Mutational analysis of a minibinder against a VOC domain protein

A glutamate on a surface loop is the most distinctive residue of this site, placing a negative charge directly beside the nonpolar ring of a proline. The target is a VOC domain-containing protein from Gammaproteobacteria, and the binder is a 68-residue minibinder with three helices. All structures and binding changes described here come from computation, and none is measured.

Target sequence: MRTSNRSTMAAPAAGAGPASMPKTIDHIGIIVSDLEAATACYEPLFGTVAKVTELPAAGVRVASFKATNIEIELIAYLSDEPSLGRAAMGVQSGLNHLSIRVPDMAAAIDELTAAGWVLQRGFPTRGAGGTVAFFERDPASGLLLEICQPQQKDDA

Starting binder: SLYEFLRDNGRTREEIIRELEAAIERQERKLAEVARRGSGRAERAEMRRIRATIEAHEEAIREARADQ

Modelled complex:
Amino acid sequence: MRTSNRSTMAAPAAGAGPASMPKTIDHIGIIVSDLEAATACYEPLFGTVAKVTELPAAGVRVASFKATNIEIELIAYLSDEPSLGRAAMGVQSGLNHLSIRVPDMAAAIDELTAAGWVLQRGFPTRGAGGTVAFFERDPASGLLLEICQPQQKDDA
Amino acid sequence: SLYEFLRDNGRTREEIIRELEAAIERQERKLAEVARRGSGRAERAEMRRIRATIEAHEEAIREARADQ
């Protein structure tokens, strides 16, 4: 098979791997106290009907809106009881996190850990569209970073 | 997982089980209250969410008991 030789001839130069490529933002997460009311506010704004997903393992309901380039996720907790979602995201309403789409969760965790990000305990886990992982807030920016690996046809 | 998070934040296995059992009892009382109020679409949706919370806590308790 001759096609594999071209990829090996490119020599694994430092900085040429996925870490040096532009990142794809998958979604922005927004914590809301009343999912139905927030959804009613956002549906006319985006001109679409939200897709609602329940994630009992994380203790959340998620209303997803597809914008032209990314998704917006409105997130409400199922209860006031402890949950992984409350632990990862906290309870303050409003803009909460952004999520970077990654092709390989383990490789992305290794890359971010090497860059100084700290994986939160309890992750990776299942999210609305695949596997997700939260990192501890970046102390310099306050960013709550999530990565997500979408569910694909050959992932089972 | 919820169990792993609670354990890694300094709770013992026994504390986790006790806290989650208490949370389940609170949710079961709420389930009965919602069921008494009606059987419409809103009540059925709320009851599904309460049951899902109970199931998630039961799974964390099973994980805690299996962590020997």

The glutamate is target Glu81, which the starting binder meets with Ala23, Arg26 and Gln27 of helix 2 and His57 of helix 3. Helix 1 runs past target Pro82, Ser83, Ala87 and Arg121, while helix 3 also reaches target Pro56, Arg61 and Leu78. Each round mutates the best binder so far, called the parent, and is compared with it.

Round 1. With glutamate in place of Ala23 and tyrosine in place of Gln27, predicted affinity falls far below the parent's. Both original helix 2 residues rest against target Glu81, and the variant has no reliable pose. Charge repulsion from the glutamate or crowding by the tyrosine could be responsible.

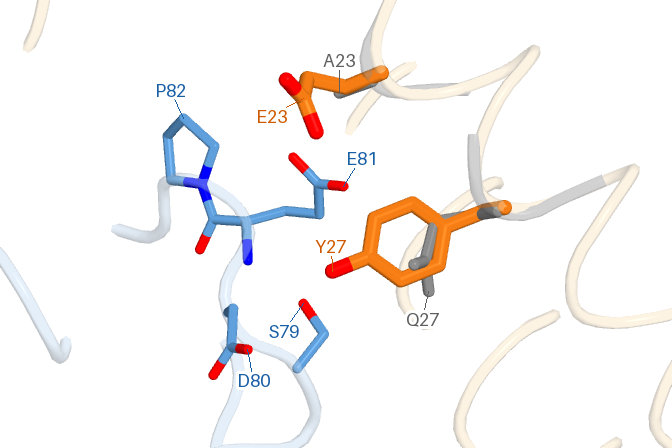
Tyr27 and Glu23 overlaid on the parent's pose near target Ser79 to Pro82, with old side chains gray, new ones orange and target residues blue. Only one of the repeated predictions is pictured each time, with dashes for its possible hydrogen bonds; only those that persist from model to model count as bonds in the text.

Round 2. The binder carrying aspartate in place of Ser1 and lysine in place of Arg26 is predicted to underperform the parent badly. In the parent, Ser1 makes a backbone-to-backbone hydrogen bond with target Gly122, and Arg26 forms a salt bridge with target Glu81. Lysine keeps the charge but loses arginine's reach and forked hydrogen-bonding head. That may matter, although the variant's placement is uncertain and neither mutation is isolated.

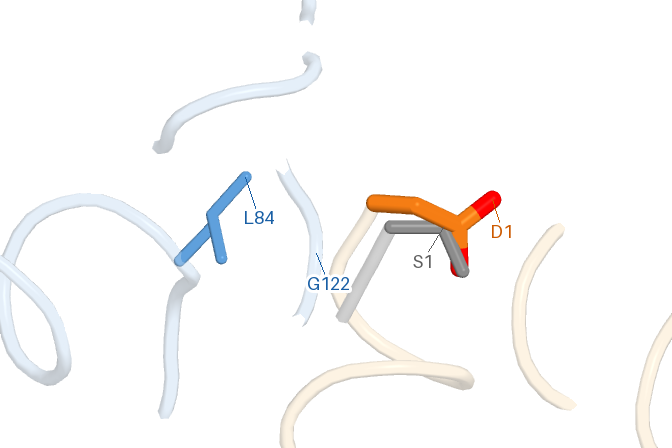
Aspartate in place of Ser1, overlaid on the parent's pose, with target Leu84 and Gly122.

Round 3. For methionine in place of Arg11, the computed affinity is sharply down. This binder loop residue has no stable contact with the target, yet the variant fails to settle into a dependable pose. The contacts do not explain the loss.

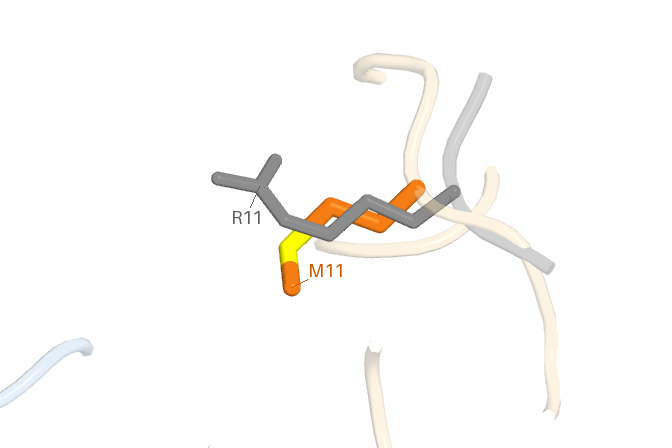
Methionine in place of Arg11, overlaid on the parent's pose, with no target residue close enough to draw.

Round 4. The predicted outcome of asparagine in place of Asp8 and leucine in place of Ala56 is a loss of binding. Asp8, in helix 1, lies against target Arg121 and forms a salt bridge that neutral asparagine cannot make. Binder Ala56, in helix 3, only grazes target Pro56 and Ala57, and leucine adds bulk there. Without a trustworthy pose, the cause remains open.

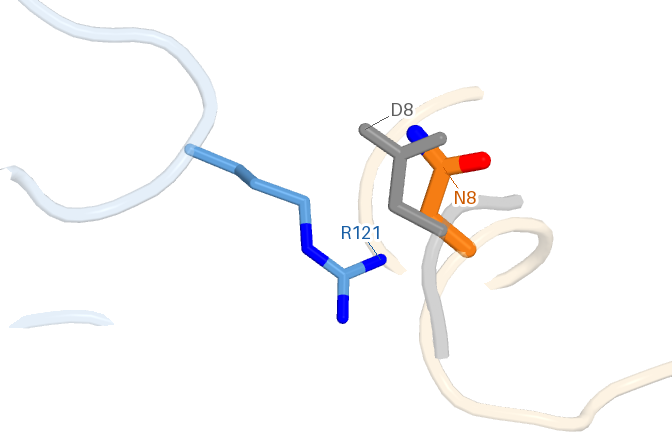
Asparagine in place of Asp8, with target Arg121.

Round 5. Modeled together, aspartate in place of Glu4 and arginine in place of Ala52 appear to impair binding severely. Glu4 makes only glancing contact with target Gly122, whereas Ala52 sits against target Pro56. A long, charged side chain may fit poorly where a methyl group meets the proline ring, but the variant cannot be placed well enough to confirm this.

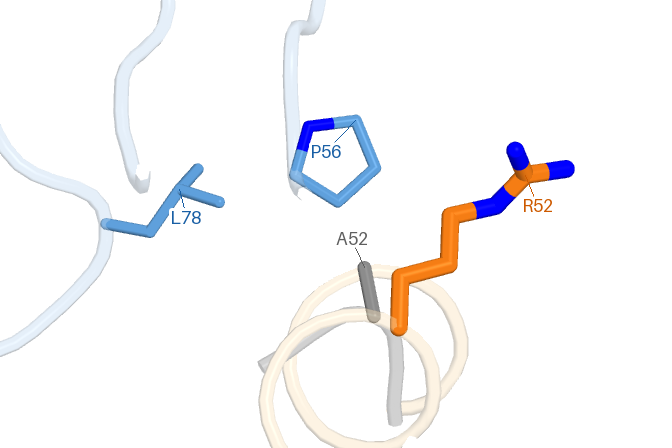
Arginine in place of Ala52, with target Pro56 and Leu78.

Round 6. With methionine in place of both Leu2 and His57, affinity is expected to sink far below the parent's. Leu2 covers target Pro82 and Ser83, while His57 leans on target Glu81 and hydrogen bonds to the Pro82 backbone. No convincing pose emerges. Flexible methionines may define this surface less well than the side chains they replace.

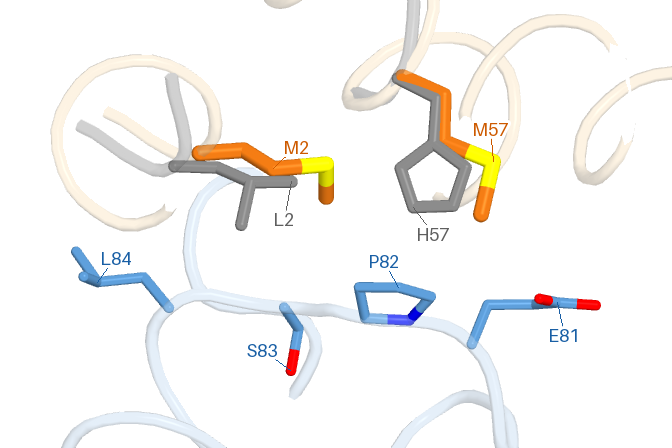
Methionines in place of Leu2 and His57, overlaid on the parent's pose, with target Glu81 to Leu84.

Round 7. The binder carrying valine in place of Leu2 and glycine in place of Ala56 is predicted to bind much more weakly than the parent. Its position on the target is unresolved. Shorter valine may fail to reach target Pro82 and Ser83 as leucine does, while glycine removes a methyl group that has only marginal contact. The two effects cannot be separated here.

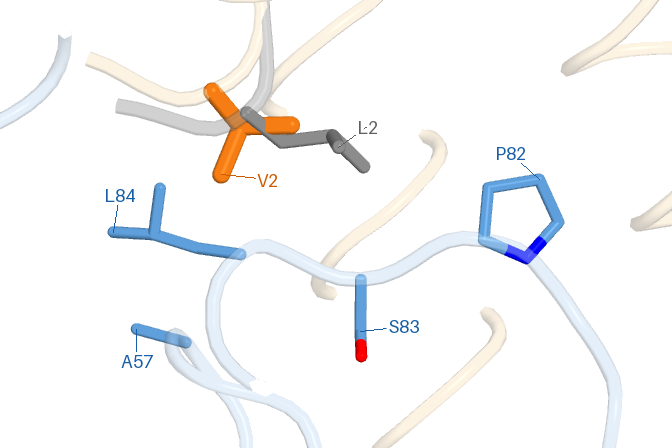
Valine in place of Leu2, overlaid on the parent's pose, with target Ala57 and Pro82 to Leu84.

Round 8. For leucine in place of His57, the computed affinity is up. Leucine gives up the hydrogen bond to the target Pro82 backbone but still lies against target Glu81. Binder Gln27 gains a hydrogen bond to that glutamate, and binder Thr53 now touches it too. Leucine plausibly suits the nonpolar stem of Glu81 and lets neighboring residues close around it. This variant becomes the parent.

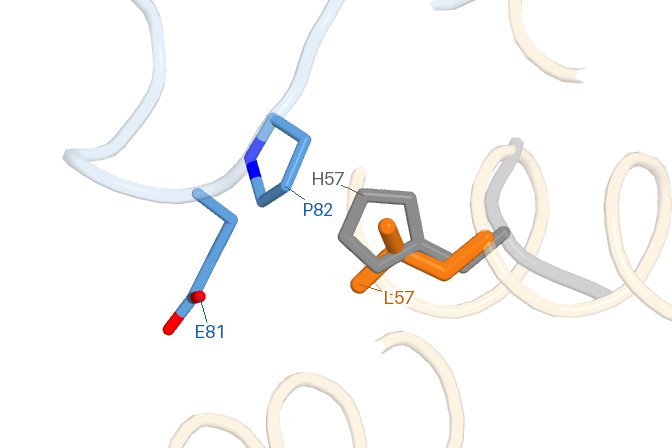
Leucine in place of His57, with target Glu81 and Pro82.

Round 9. The predicted outcome of glutamate in place of Asp8 and isoleucine in place of Arg49 is a large loss of binding. Glutamate lengthens the acidic side chain facing target Arg121. Isoleucine removes a positive charge near target Arg61, which might seem helpful, but it also replaces the long chain that rests on Arg61 and Leu78. Lost packing could outweigh the relief of repulsion, though no firm pose supports that inference.

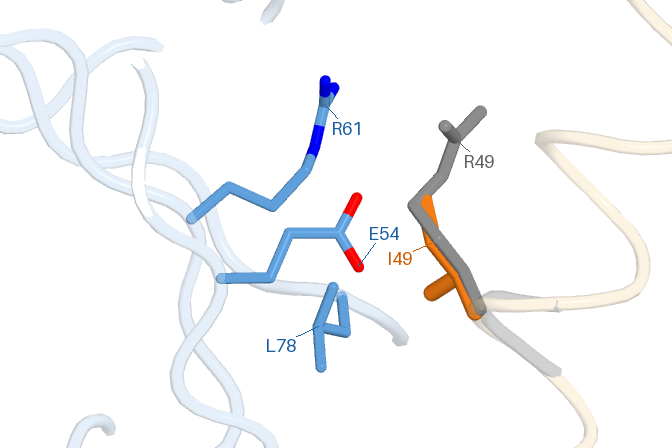
Isoleucine in place of Arg49, overlaid on the parent's pose, with target Glu54, Arg61 and Leu78.

Round 10. Proline in place of Leu2 and lysine in place of Arg26 appear, in the model, to weaken binding greatly. The variant has no well-defined pose. Proline removes the leucine that covers target Pro82 and Ser83, and lysine again alters the salt bridge partner of target Glu81. Both positions look sensitive, but neither is changed alone.

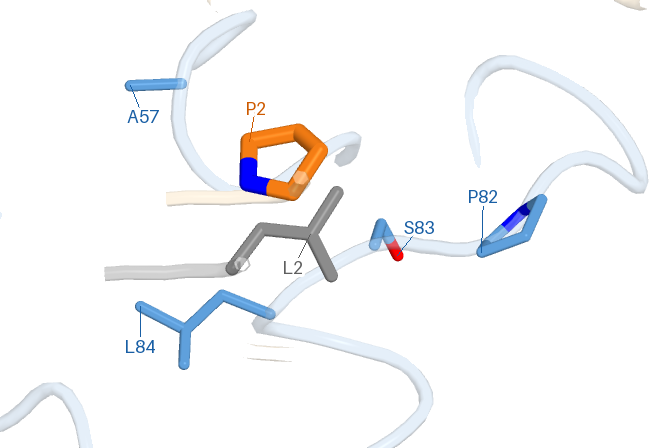
Proline in place of Leu2, with target Ala57 and Pro82 to Leu84.

Round 11. With asparagine in place of Phe5 and glutamine in place of Arg7, predicted affinity drops far below the parent's. In helix 1 of the parent, Phe5 rests on target Ala87 and Arg7 makes no lasting target contact. The pair removes an aromatic ring and a positive charge, and the resulting pose is too uncertain to assign the loss to either.

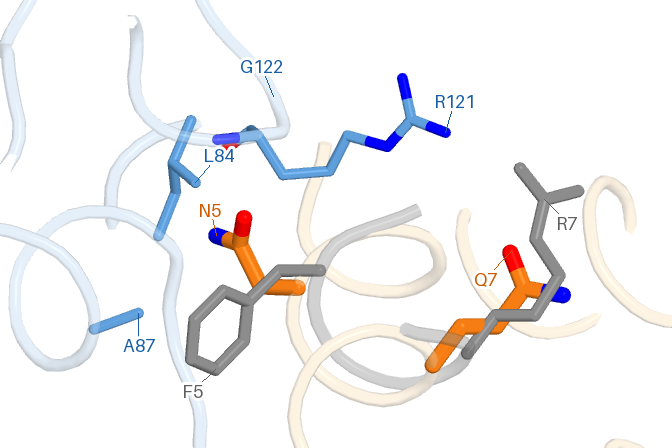
Asn5 and Gln7 overlaid on the parent's pose, with target Leu84, Ala87, Arg121 and Gly122.

Round 12. The binder carrying lysine in place of Arg48 is predicted to match the parent. Neither side chain engages the target steadily from this helix 3 position, and the charge is conserved, which probably accounts for the tolerance. The parent is retained.

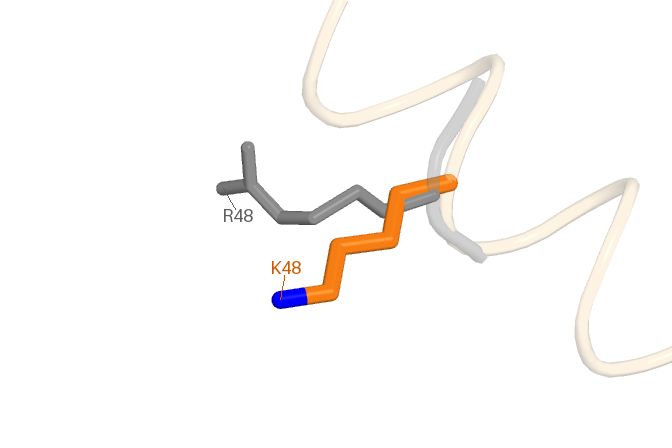
Lysine in place of Arg48, with no target residue close enough to draw.

Round 13. For phenylalanine in place of Ala23, the computed affinity is steeply down, and no credible pose remains. Alanine sits directly against target Glu81. Taken with round 1, this single mutation suggests that there is room here only for a small side chain.

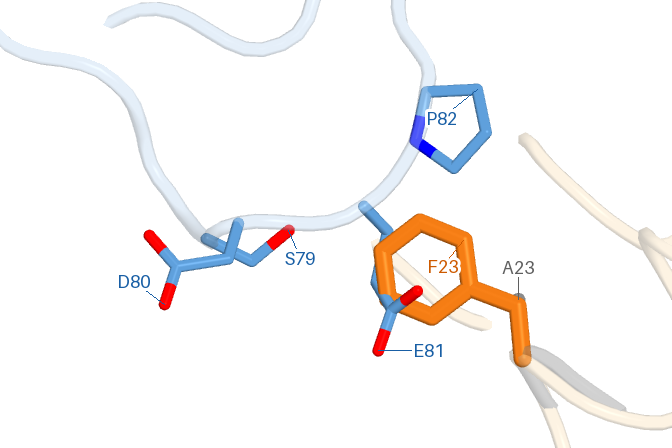
Phenylalanine in place of Ala23, overlaid on the parent's pose, with target Ser79 to Pro82.

Round 14. The predicted outcome of tyrosine in place of Leu57 is a major loss of binding. Leucine fits against target Glu81, whereas the tyrosine variant cannot be positioned reliably. Its long, rigid ring may overfill a space that accepts histidine and favors leucine.

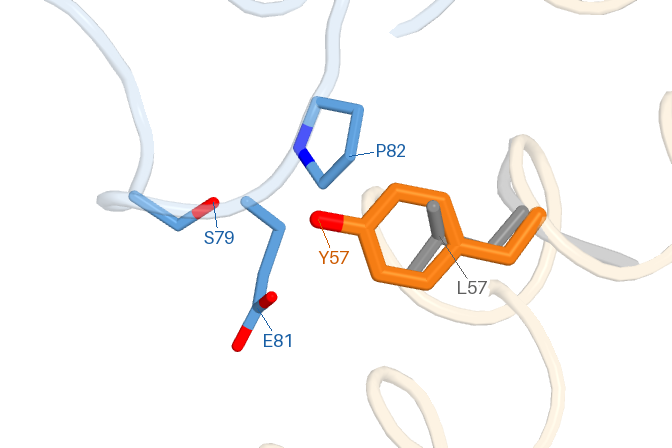
Tyrosine in place of Leu57, overlaid on the parent's pose, with target Ser79, Glu81 and Pro82.

Round 15. Modeled as a pair, leucine in place of Phe5 and phenylalanine in place of Arg49 appear to impair binding heavily. Leu5 keeps the contact with target Ala87 and adds Leu84 and Arg121. Phe49 keeps target Arg61 and Leu78, adds Glu54 and removes the like-charge pairing, while binder Arg48 gains a salt bridge with Glu54. However, binder Ser1 loses its backbone hydrogen bond to target Gly122. That may signal a poorer seating of the binder, but the contacts scarcely explain so large a loss.

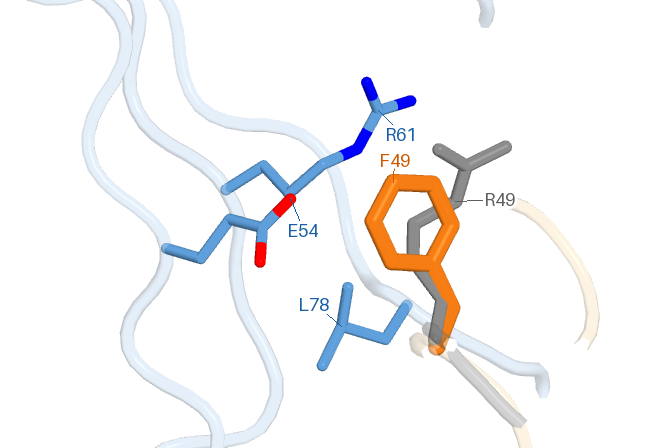
Phenylalanine in place of Arg49, with target Glu54, Arg61 and Leu78.

Round 16. With valine in place of Ile16 and glycine in place of Ala56, predicted affinity rises far above the parent's. Position 16, in helix 2, stays clear of the target, and binder Gly56 only brushes target Pro56 and Ala57. The main changes lie elsewhere. Binder Phe5 gains contact with target Arg121, Asp8 trades its salt bridge with that arginine for a backbone hydrogen bond, and Ala52 shifts from target Pro56 to Glu54. The smaller side chains may let the helices seat differently, though neither can be credited alone. The result also casts suspicion on Val2 in round 7, where glycine was present on an earlier parent. Both mutations are carried forward.

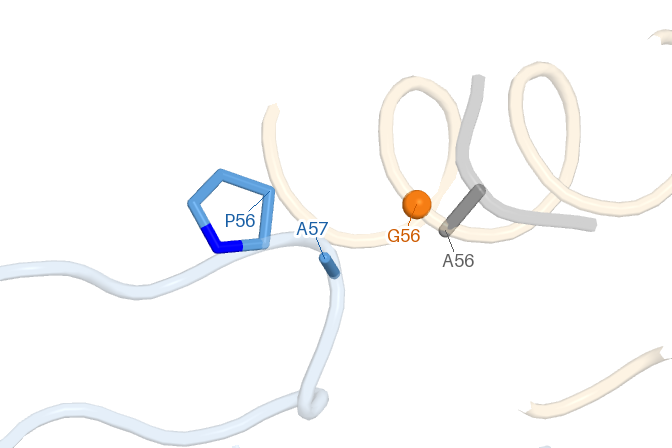
Glycine in place of binder Ala56, with target Pro56 and Ala57.

Round 17. The binder carrying lysine in place of Arg48 and arginine in place of Glu58 is expected to bind about as well as the parent. Lys48 turns a faint contact with target Glu54 into a salt bridge, while position 58 stays off the interface. The new ion pair may be too exposed to contribute much, or the charge reversal may offset it. Neither mutation is kept.

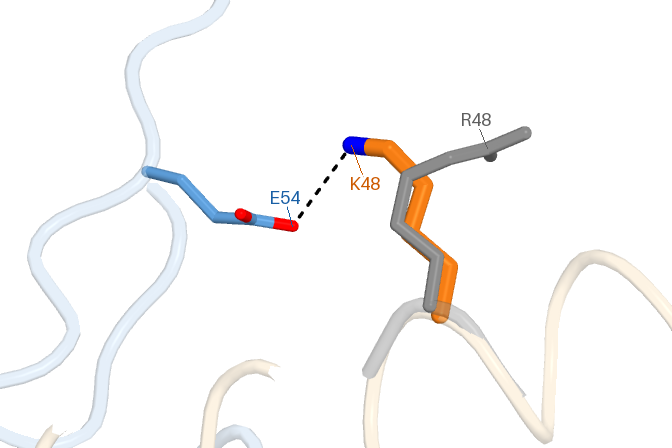
Lysine in place of Arg48, with target Glu54.

Round 18. For asparagine in place of Phe5 and methionine in place of Arg11, the computed affinity is up. Asn5 gives up target Ala87, keeps contact with Arg121, gains Leu84 and hydrogen bonds to the Arg121 backbone. Binder Leu2 also reaches Leu84, while Met11 remains away from the target. A small amide plausibly suits the available backbone, but its contribution is not isolated. These mutations appear in the predicted losses of rounds 11 and 3, respectively, so their value seems to depend on the surrounding sequence. Both enter the parent.

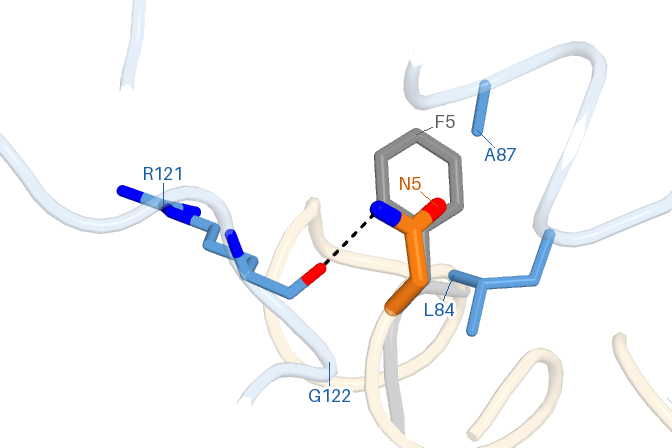
Asparagine in place of Phe5, with target Leu84, Ala87, Arg121 and Gly122.

Round 19. The predicted outcome of alanine in place of Arg26 and threonine in place of Gln27 is a large loss of binding. In the parent, Arg26 forms a salt bridge with target Glu81, and Gln27 both hydrogen bonds to it and lies against it. Alanine has no charge and threonine is probably too short, which may explain why the variant finds no secure pose.

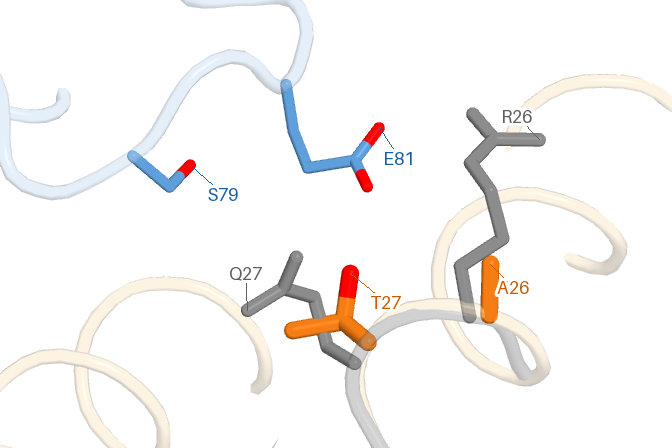
Thr27 and Ala26 overlaid on the parent's pose, with target Ser79 and Glu81.

The best design is the round 18 variant, which differs from the start by Asn5, Met11, Val16, Gly56 and Leu57. Its modeled interface is confident, and it is predicted to bind far better than the starting binder.

Final binder: SLYENLRDNGMTREEVIRELEAAIERQERKLAEVARRGSGRAERAEMRRIRATIEGLEEAIREARADQ

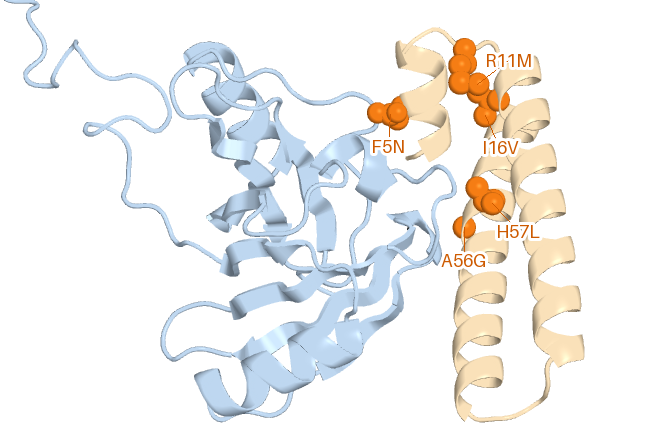
The final complex, with the target pale blue, the binder pale orange and the side chains that differ from the start as orange spheres.

The predictions favor a binder that closely surrounds target Glu81. This calls for a small side chain at position 23, arginine at 26 for the salt bridge, glutamine at 27 for a hydrogen bond and leucine at 57 for packing. Binder Thr53 adds contact and a hydrogen bond to target Ser79. The evidence is most direct at positions 23 and 57, where single mutations to phenylalanine and tyrosine, respectively, are strongly disfavored.

The neighboring stretch from target Pro82 to Leu84 appears to want aliphatic packing, supplied by binder Leu2 and, at Pro82, by Leu20. Target Arg121 and Gly122 take hydrogen bonds from binder Ser1, Asn5, Asp8 and Asn9, with no apparent need for a salt bridge. Along helix 3, the favored design has small residues at 52 and 56, rests Glu55 on target Pro56 and keeps Arg49 on target Leu78 despite the nearby like charge.

The models argue against bulk beside target Glu81 and against shortening its polar partners. They also disfavor every variant that replaces binder Leu2 or Arg49, although each carries a second mutation. Extra contacts alone do not ensure a predicted gain, and a mutation disfavored in one parent can belong to a better design in another.